# Nanobody design against a bacterial phosphotyrosine protein phosphatase I domain-containing protein

This site mixes exposed carboxylates, which are costly to bury without polar partners, with aromatic side chains and a strand offering backbone hydrogen bonds. A binder has to suit all of them across one surface. The target is a bacterial phosphotyrosine protein phosphatase I domain-containing protein, and the binder is a 122-residue nanobody. Every structure and every gain, loss or tie below is computed rather than measured.

Target sequence: MKRKFLFVCSQNKWRSPTAEQIFSERTDIDVSSAGTNNDAENPLDTEQVEWADVIVAMERQHRTKIQQRFKTAINGKKIVVLGIPDNYRFMDSDLIRLLKEKMRRHFPN

Starting nanobody: QVQLQESGGGLVQAGGSLRLSCAASGTTFDLKYQGWYRQAPGKEREFVATIFRKGIIFYADSVKGRFTISRDNAKNTVYLQMNSLKPEDTAVYYCAVRVRSYGSSYSTRIYWGQGTQVTVSS

The two are predicted to dock like this:
């Protein structure tokens, strides 16, 4: 059974889809990404929160929004905050390096 | 489940132009984004351009101002207009689409085309 990782930022344009793209090459996990804002490319909803085993927020504000908006669905779920600021575009090489570094300890292998 | 067919590659002199096409077919899918990657011999595959479902576009720095991604949603086709080509642009160009899996899964999958060769002679 593969662990399900959901990467979350505000707009789902830069940080979270980069994480989704680069980590989708792993064979030991399932990945998706979403945004906390209603106008995000893929807005986060209850079903996605329920689907995830691990929610990976780029910043503390994303975790706060998730906890406030999805109280029941997030009960008992692991939420990781990477602390990656909104300074990077999609597939930026520095963002890729930072994501790989910060996620190393959170993968099952 | 999703099949991608690239076309439009070929041999062109430096400074020239090519237009790549990528037609997607298969079962119903929930598209997240579509894009182009390239791989030169002995190098890792690198990002070139992407267009997200809602229309935002990103380019790699190496191609900004020379390449334009566009799409025709009615045909499920994405295009890459490549102008001012350089020998360094020589690579196999791959189309990619990221879709959400059907059913109760919210995981996403990336599908790759077979690639089309672009060769830019000096």
């Amino acid at each position: 059974m593969k662990r399900k990782f959901l990467f979350v930022c505000s707009q789902n344009k830069w940080r979270s889809p980069t994480a989704e793209q680069i980590f989708s090459e792993r064979t030991d996990i399932d990945v998706s990404s979403a945004g906390t804002n209603n106008d995000a490319e893929n807005p986060l909803d209850t079903e996605q929160v329920e689907w995830a085993d691990v929610i990976v927020a780029m910043e503390r504000q994303h975790r706060t929004k998730i906890q406030q908006r999805f109280k029941t669905a997030i009960n008992g779920k692991k939420i990781v905050v990477l602390g990656i600021p909104d300074n990077y575009r999609f597939m930026d090489s520095d963002l890729i390096r930072l994501l790989k570094e910060k996620m190393r300890r959170h993968f099952p292998n | 489940q999703v099949q991608l067919q690239e076309s439009g590659g070929g041999l062109v002199q430096a400074g020239g132009s090519l237009r790549l096409s990528c037609a997607a077919s298969g079962t119903t899918f929930d598209l997240k984004y579509q894009g182009w990657y390239r791989q030169a011999p002995g190098k890792e595959r690198e990002f070139v351009a992407t267009i997200f479902r809602k229309g935002i576009i990103f380019y790699a720095d190496s191609v900004k101002g020379r390449f334009t991604i566009s799409r025709d949603n009615a045909k499920n086709t994405v295009y890459l207009q490549m102008n001012s080509l350089k020998p360094e642009d020589t690579a196999v160009y791959y189309c990619a689409v990221r879709v959400r899996s059907y059913g109760s899964s919210y995981s996403t999958r990336i599908y790759w085309g077979q690639g089309t060769q672009v060769t830019v002679s000096s």

Numbering runs sequentially along each chain and follows no antibody scheme. Substitutions are always in the binder. Each trial is compared with the baseline, the best design up to that point.

Trial 1. With R98K in CDR3, predicted affinity decreases. The binder's Arg98 lies against target Glu20 and hydrogen-bonds to Gln21 and Ser24. Lysine forms a salt bridge with Glu20 and keeps the Ser24 bond, but loses Gln21, while binder Thr108 stops packing against Glu20. The added charge pair apparently does not make up for these losses.

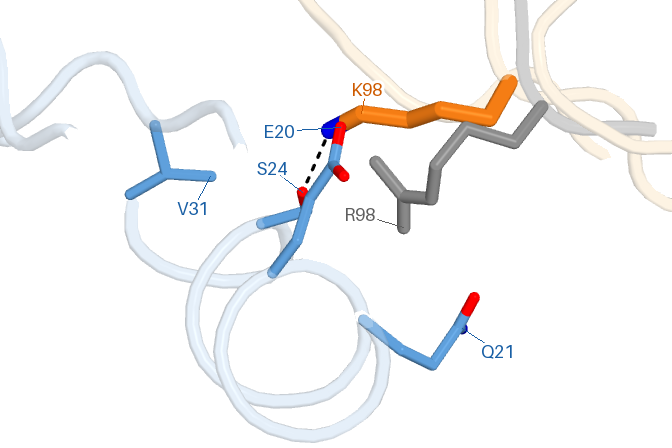
R98K near target Glu20, Gln21, Ser24 and Val31, with the old side chain gray, the new one orange and target residues blue. Dashes in these pictures mark polar contacts in a single prediction; the text follows the consensus of the predictions, so the two can differ.

Trial 2. Combining K32R, F52W and S105T is predicted to impair binding severely. In CDR1, Arg32 keeps lysine's salt bridge to target Glu20, but exchanges a bond to the Ser33 backbone for one to Asn12. In CDR2, Trp52 covers target Pro17, Glu41 and Phe90 as phenylalanine does, and in CDR3, Thr105 makes no lasting contact. Binder Thr108 loses a bond to target Val31. Crowding by the larger residues is possible, but no single cause is isolated.

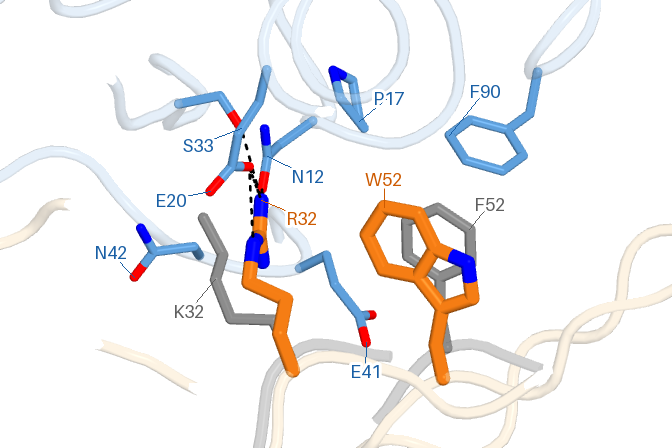
F52W and K32R with target Asn12, Pro17, Glu20, Ser33, Glu41 and Phe90.

Trial 3. The pair F52L and T108A ranks far worse. No reliable complex emerges, so the new contacts are unknown. Leucine removes the ring that meets target Pro17, Glu41 and Phe90, and alanine removes most of a CDR3 side chain that lies against Glu20 and hydrogen-bonds to it. Either loss could matter.

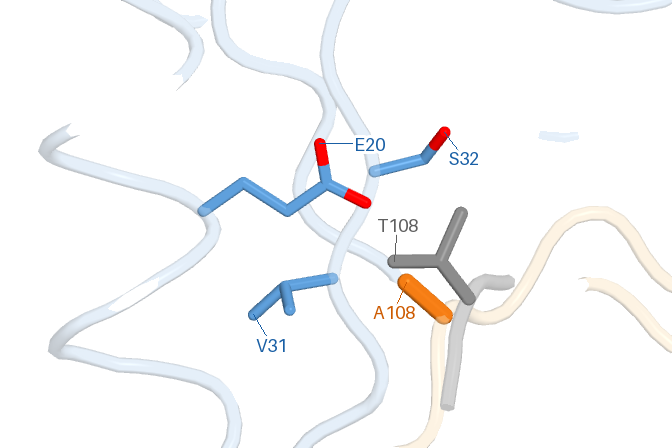
T108A beside target Glu20, Val31 and Ser32.

Trial 4. S105I with S107M is expected to reduce affinity. Ile105 loses serine's faint contact with target Trp51, while Met107 rests on Asp30 as serine does. Next door, binder Thr108 loses both hydrogen bonds to the target's Val31 backbone, suggesting that the bulkier residues disturb CDR3's pairing with this strand.

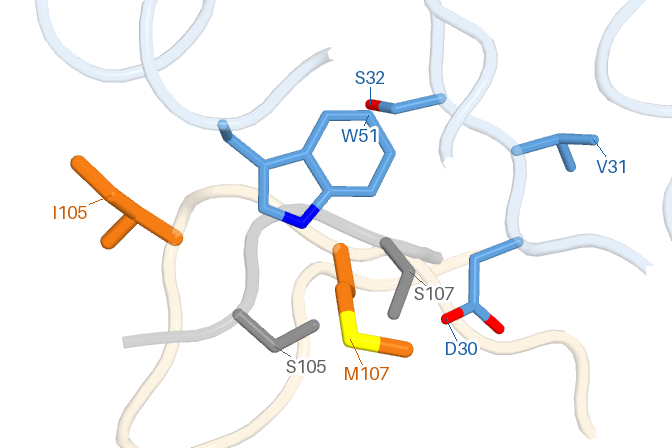
S107M and S105I near target Asp30, Val31, Ser32 and Trp51.

Trial 5. Under Y33H, T50L and Y106H, predicted affinity decreases sharply. The binder's Tyr33, in CDR1, hydrogen-bonds to target Gln21 and touches Phe90, whereas histidine only grazes Gln21. Leu50 in CDR2 still meets Phe90, and His106 in CDR3 keeps tyrosine's contacts with Ser32, Glu47, Gln48 and Trp51. Position 33 shows the clearest loss, though that does not establish it as the cause.

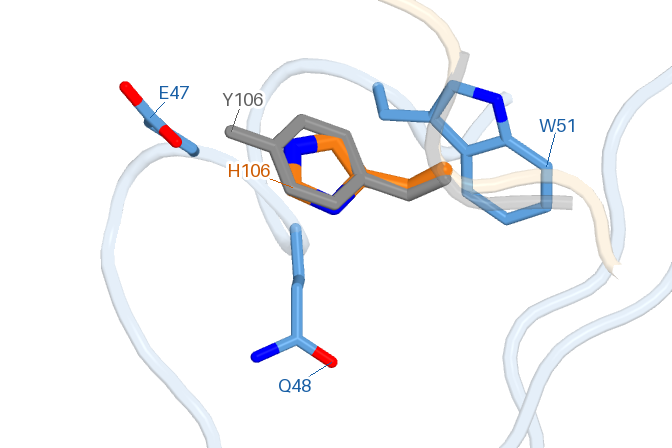
Y106H against target Glu47, Gln48 and Trp51.

Trial 6. A design carrying K32R, F52Y and I110W ranks much worse. Arg32 retains the bridge to target Glu20, and Trp110 in CDR3 turns weak contacts with Gln21 and Ser24 into close ones. However, Tyr52 no longer reaches target Phe90, binder Tyr33 loses Phe90 and Gln21, and binder Arg98 loses its Gln21 bond. The added bulk may unsettle the center of the interface.

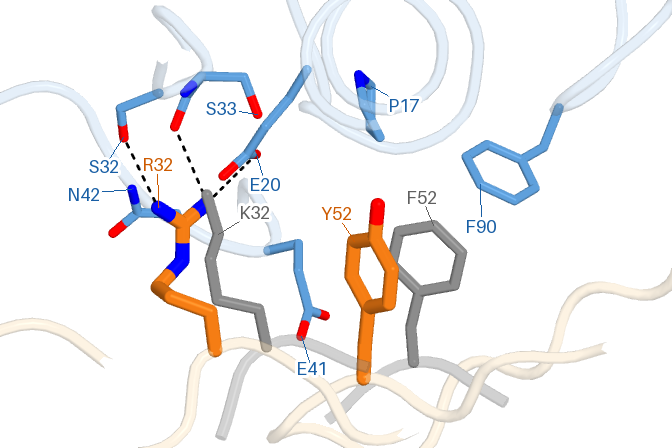
K32R and F52Y with target Pro17, Glu20, Ser32, Ser33, Glu41, Asn42 and Phe90.

Trial 7. Together, K32R, G55V and T108V are predicted to impair binding greatly. The model cannot place this binder with confidence. In the baseline, Lys32 and Thr108 both engage target Glu20, and Gly55 in CDR2 skims Glu41. Glycine permits backbone angles that valine resists, so loop strain is conceivable, but the three effects cannot be separated here.

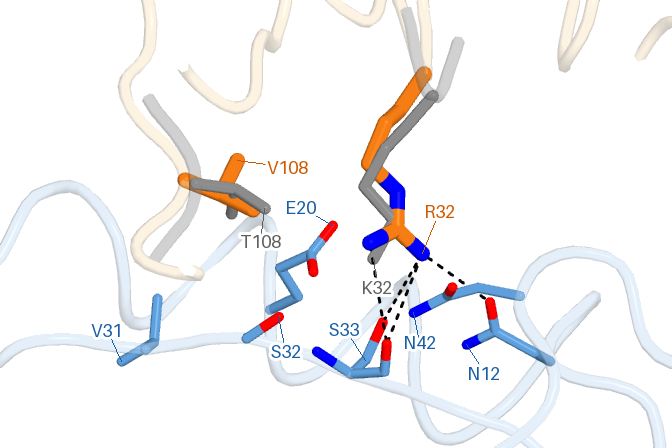
K32R and T108V near target Asn12, Glu20, Val31, Ser32, Ser33 and Asn42.

Trial 8. F58M in CDR2 leaves predicted affinity about the same. Phenylalanine contacts target Lys13, Trp14 and Phe90. Methionine keeps Trp14 and trades the others for Arg89, while binder Ile56 also reaches Trp14. A flexible nonpolar chain seems able to stand in for the ring. The starting design remains the baseline.

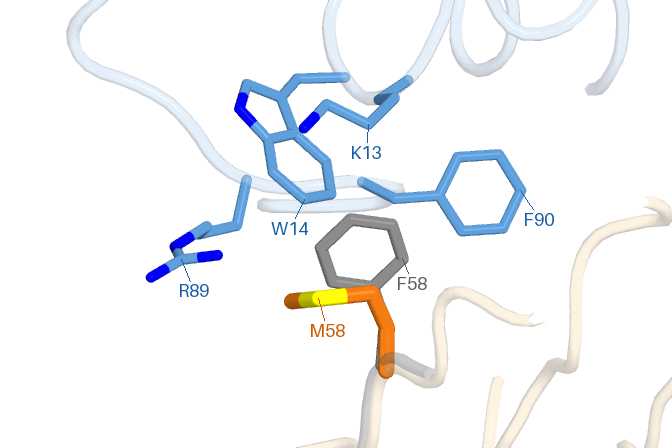
F58M among target Lys13, Trp14, Arg89 and Phe90.

Trial 9. The combination K32H, F58W and R98K ranks level with the baseline and is not kept. His32 gives up lysine's bonds to target Glu20 and Ser33 and rests on Asn42, while Lys98 hardly engages the target. Trp58 spreads over Trp14, Arg89 and Phe90, and binder Lys64 is no longer close to the like-charged Arg89. Since R98K alone ranks worse, something here probably compensates. The salt bridge from position 32 is apparently dispensable in this setting.

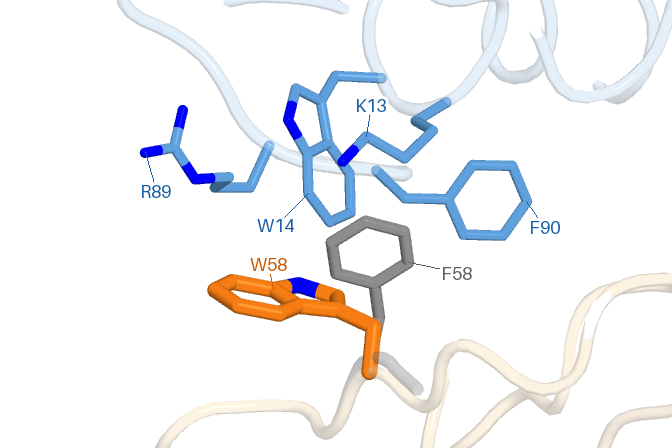
F58W among target Lys13, Trp14, Arg89 and Phe90.

Trial 10. Y106F has no appreciable effect on predicted affinity, so the baseline stands. Like tyrosine, phenylalanine sits against target Glu47, Gln48 and Trp51, and its backbone still hydrogen-bonds to Ser32. The tyrosine hydroxyl therefore appears to contribute little.

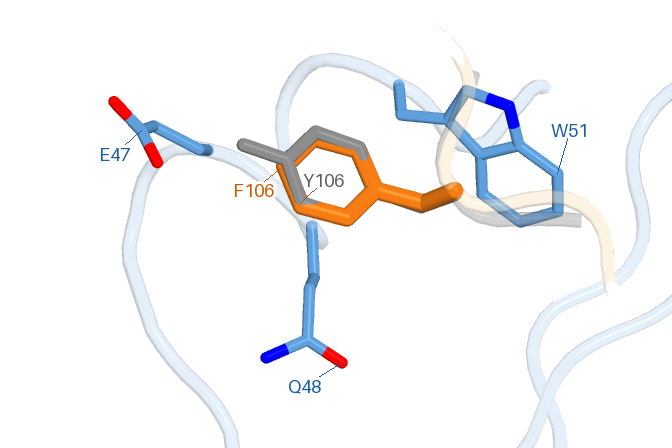
Y106F against target Glu47, Gln48 and Trp51.

Trial 11. G55A, F58L and R109K are jointly expected to reduce affinity. Ala55 loses glycine's marginal contact with target Glu41, and Leu58 holds Trp14 and Phe90 but not Lys13. Position 109 in CDR3 has no persistent contact either way. Methionine at 58 also loses Lys13, without penalty, so the contacts do not readily explain this result.

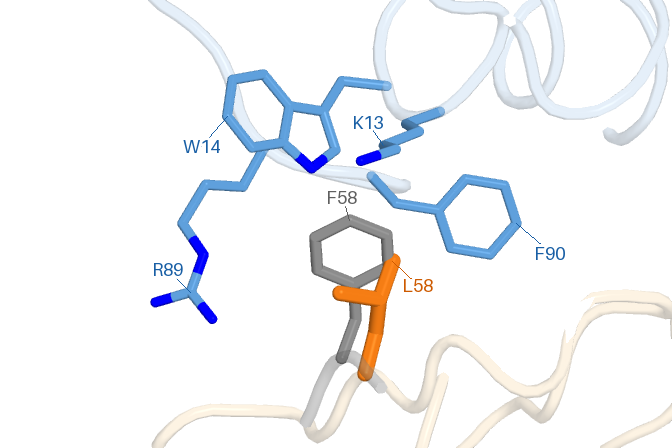
F58L among target Lys13, Trp14, Arg89 and Phe90.

Trial 12. With S107I and T108K, predicted affinity decreases steeply. Ile107 only brushes target Asp30, and Lys108 keeps none of threonine's contacts with Glu20 or the Val31 backbone. Binder Tyr106 also loses Glu47. Although lysine could in principle pair with a nearby carboxylate, this stretch of CDR3 seems instead to pull away from the strand.

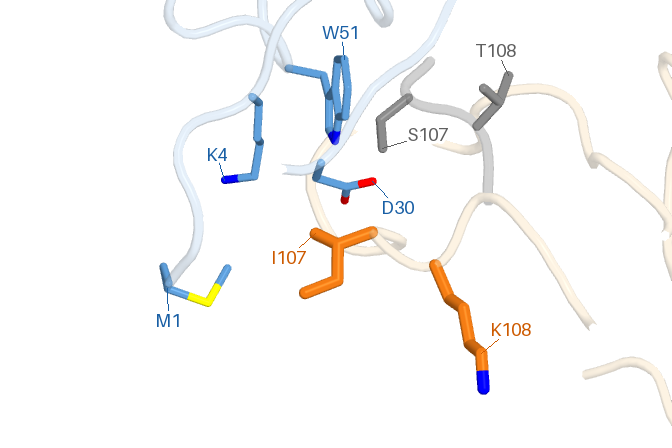
S107I and T108K, with the old binder laid onto the new pose, near target Met1, Lys4, Asp30 and Trp51.

Trial 13. The CDR2 pair T50M and K54N ranks far worse. There is no trustworthy pose to inspect. In the baseline, Thr50 touches target Phe90, while Lys54 lies along Glu41 and hydrogen-bonds to it and to the Ala40 backbone. Methionine may be too large, as leucine may be in trial 5, or asparagine may be too short to replace lysine.

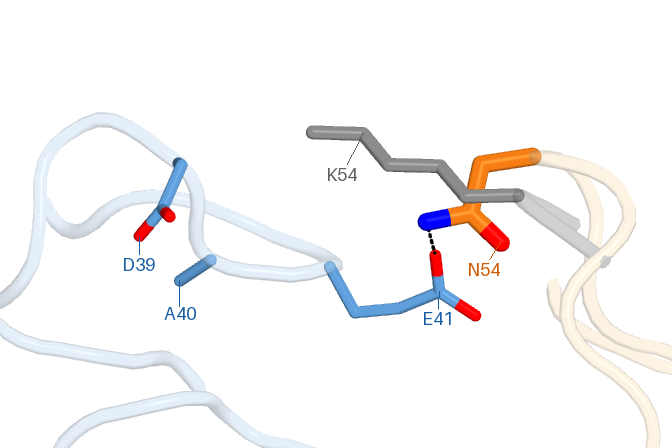
K54N beside target Asp39, Ala40 and Glu41.

Trial 14. F52A plus Y106N is predicted to impair binding. Ala52 keeps target Glu41 but loses Pro17 and Phe90, and Asn106 retains only Trp51. Binder Tyr33 exchanges Gln21 and Phe90 for Asn12 and Pro17. Removing two rings plausibly leaves both patches underfilled, though their shares in the loss are unknown.

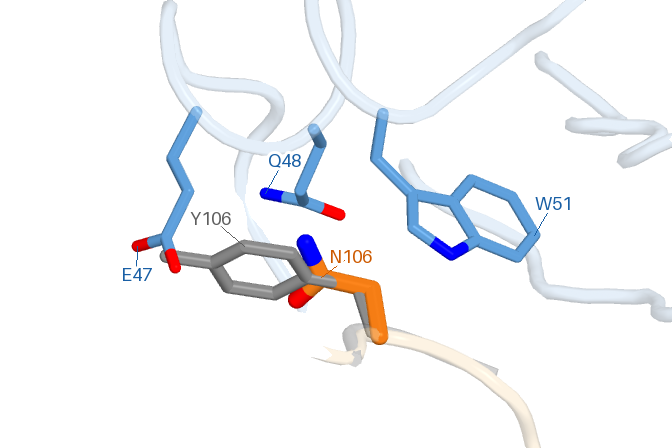
Y106N near target Glu47, Gln48 and Trp51.

Trial 15. With T108V alone, predicted affinity increases. Valine resembles threonine in shape but lacks its hydroxyl. It gives up the side-chain hydrogen bonds, keeps the backbone pairing with target Val31, and packs against Glu20 and Ser32. Binder Arg98 gains a salt bridge to Glu20, while Tyr33 loses its contacts. A compact, branched side chain may matter more here than a polar one, and the drop in trial 7 probably involves the accompanying substitutions. This design becomes the baseline.

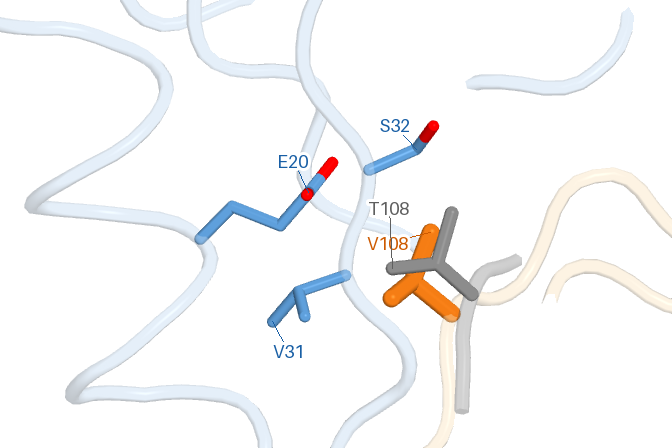
T108V beside target Glu20, Val31 and Ser32.

Trial 16. Adding I56F and S105D is expected to enhance affinity. In CDR2, Phe56 keeps isoleucine's contact with target Lys13 and extends to Trp14, as binder Phe58 shifts from Lys13 to Arg89. Asp105 accepts a hydrogen bond from target Trp51, which serine scarcely reaches. Either the wider nonpolar cover or the new bond could account for the gain, and both substitutions carry forward.

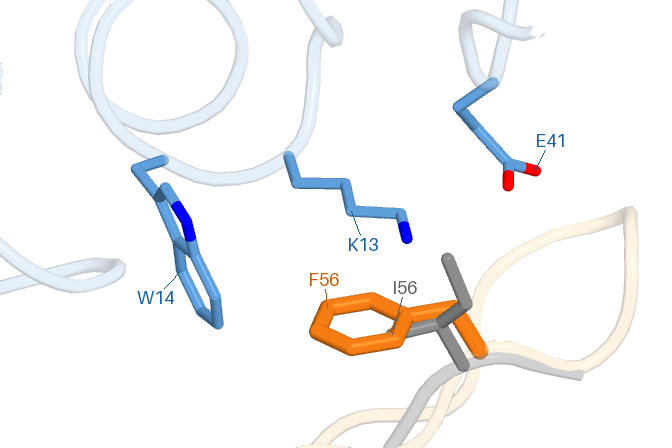
I56F near target Lys13, Trp14 and Glu41.

Trial 17. The set Y33R, R98L and Y102S ranks better. Tyr33 has no stable contact in this baseline, whereas Arg33 bridges to target Glu20, hydrogen-bonds to Gln21 and the Pro17 backbone, and packs on Pro17 and Phe90. It thus takes over the polar bonds of Arg98, whose replacement, leucine, lies against Glu20. Position 102 in CDR3 makes no lasting contact before or after. The exchange of roles may help, but no substitution is isolated, and all three enter the baseline.

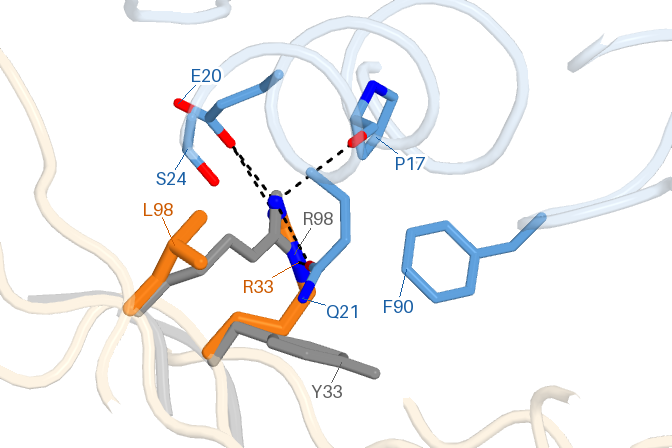
Y33R and R98L with target Pro17, Glu20, Gln21, Ser24 and Phe90.

Trial 18. R33Y with I110L leaves predicted affinity essentially unchanged. Tyr33 contacts target Gln21 and Phe90 but lacks arginine's bridge to Glu20. Leu110 trades Ser24 for Gln21 while keeping Glu25, and binder Trp112 loses its hold on Glu25. Unless Leu110 compensates, Arg33 and its salt bridge are not the main source of the previous gain. The baseline is retained.

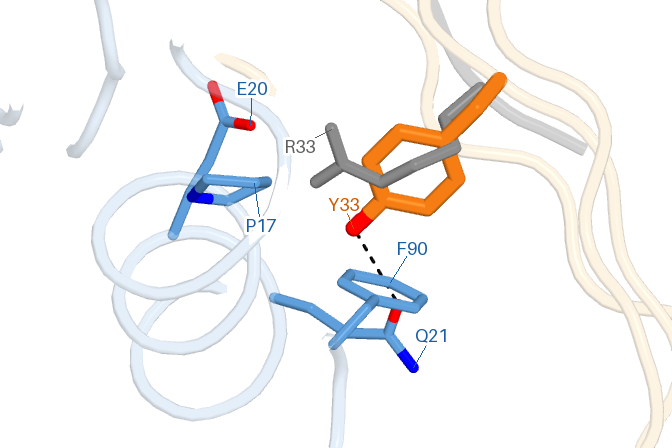
R33Y with target Pro17, Glu20, Gln21 and Phe90.

The best design overall is that of trial 17, carrying Y33R, I56F, R98L, Y102S, S105D and T108V. It ranks far better than the start, and its interface is predicted with confidence.

Final nanobody: QVQLQESGGGLVQAGGSLRLSCAASGTTFDLKRQGWYRQAPGKEREFVATIFRKGFIFYADSVKGRFTISRDNAKNTVYLQMNSLKPEDTAVYYCAVLVRSSGSDYSVRIYWGQGTQVTVSS

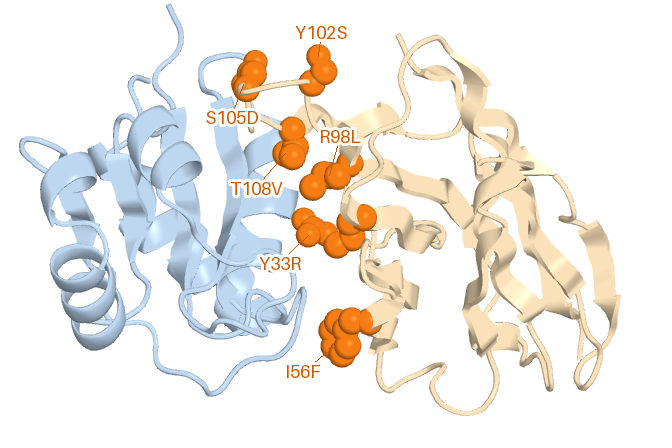
The final complex, with the target pale blue, the binder pale orange and the side chains that differ from the start as orange spheres.

## What the target wants from a binder

Around target Glu20 and Gln21, the predictions favor a mixture of polar partners and nonpolar packing. Binder Lys32 and Arg33 supply the charge, framework Tyr37 bonds to Gln21, and Leu98 and Val108 lie against Glu20. Tyrosine also serves at 33, at least alongside Leu110. Valine at 108, with its backbone paired to target Val31, is the only gain traced to a single substitution.

Over target Trp14 and Phe90, the predictions favor broad nonpolar cover from binder Phe47, Phe52, Phe56 and Phe58, with the small Thr50 beside them. Position 58 also accepts methionine. Binder Lys54 holds the target's Ala40–Glu41 loop. At target Trp51, the preferred arrangement is tyrosine or phenylalanine at binder position 106, with a hydrogen-bond acceptor such as aspartate at 105.

The predictions argue against lysine in place of Arg98 on its own. With less certainty, because these changes appear only in combinations, they also disfavor arginine at 32, larger residues at 50, 55 or 107, alanine or lysine at 108, and replacement of Phe52. Above all, they favor designs that preserve the strand pairing and the aromatic packing, since an extra salt bridge does not by itself raise predicted affinity.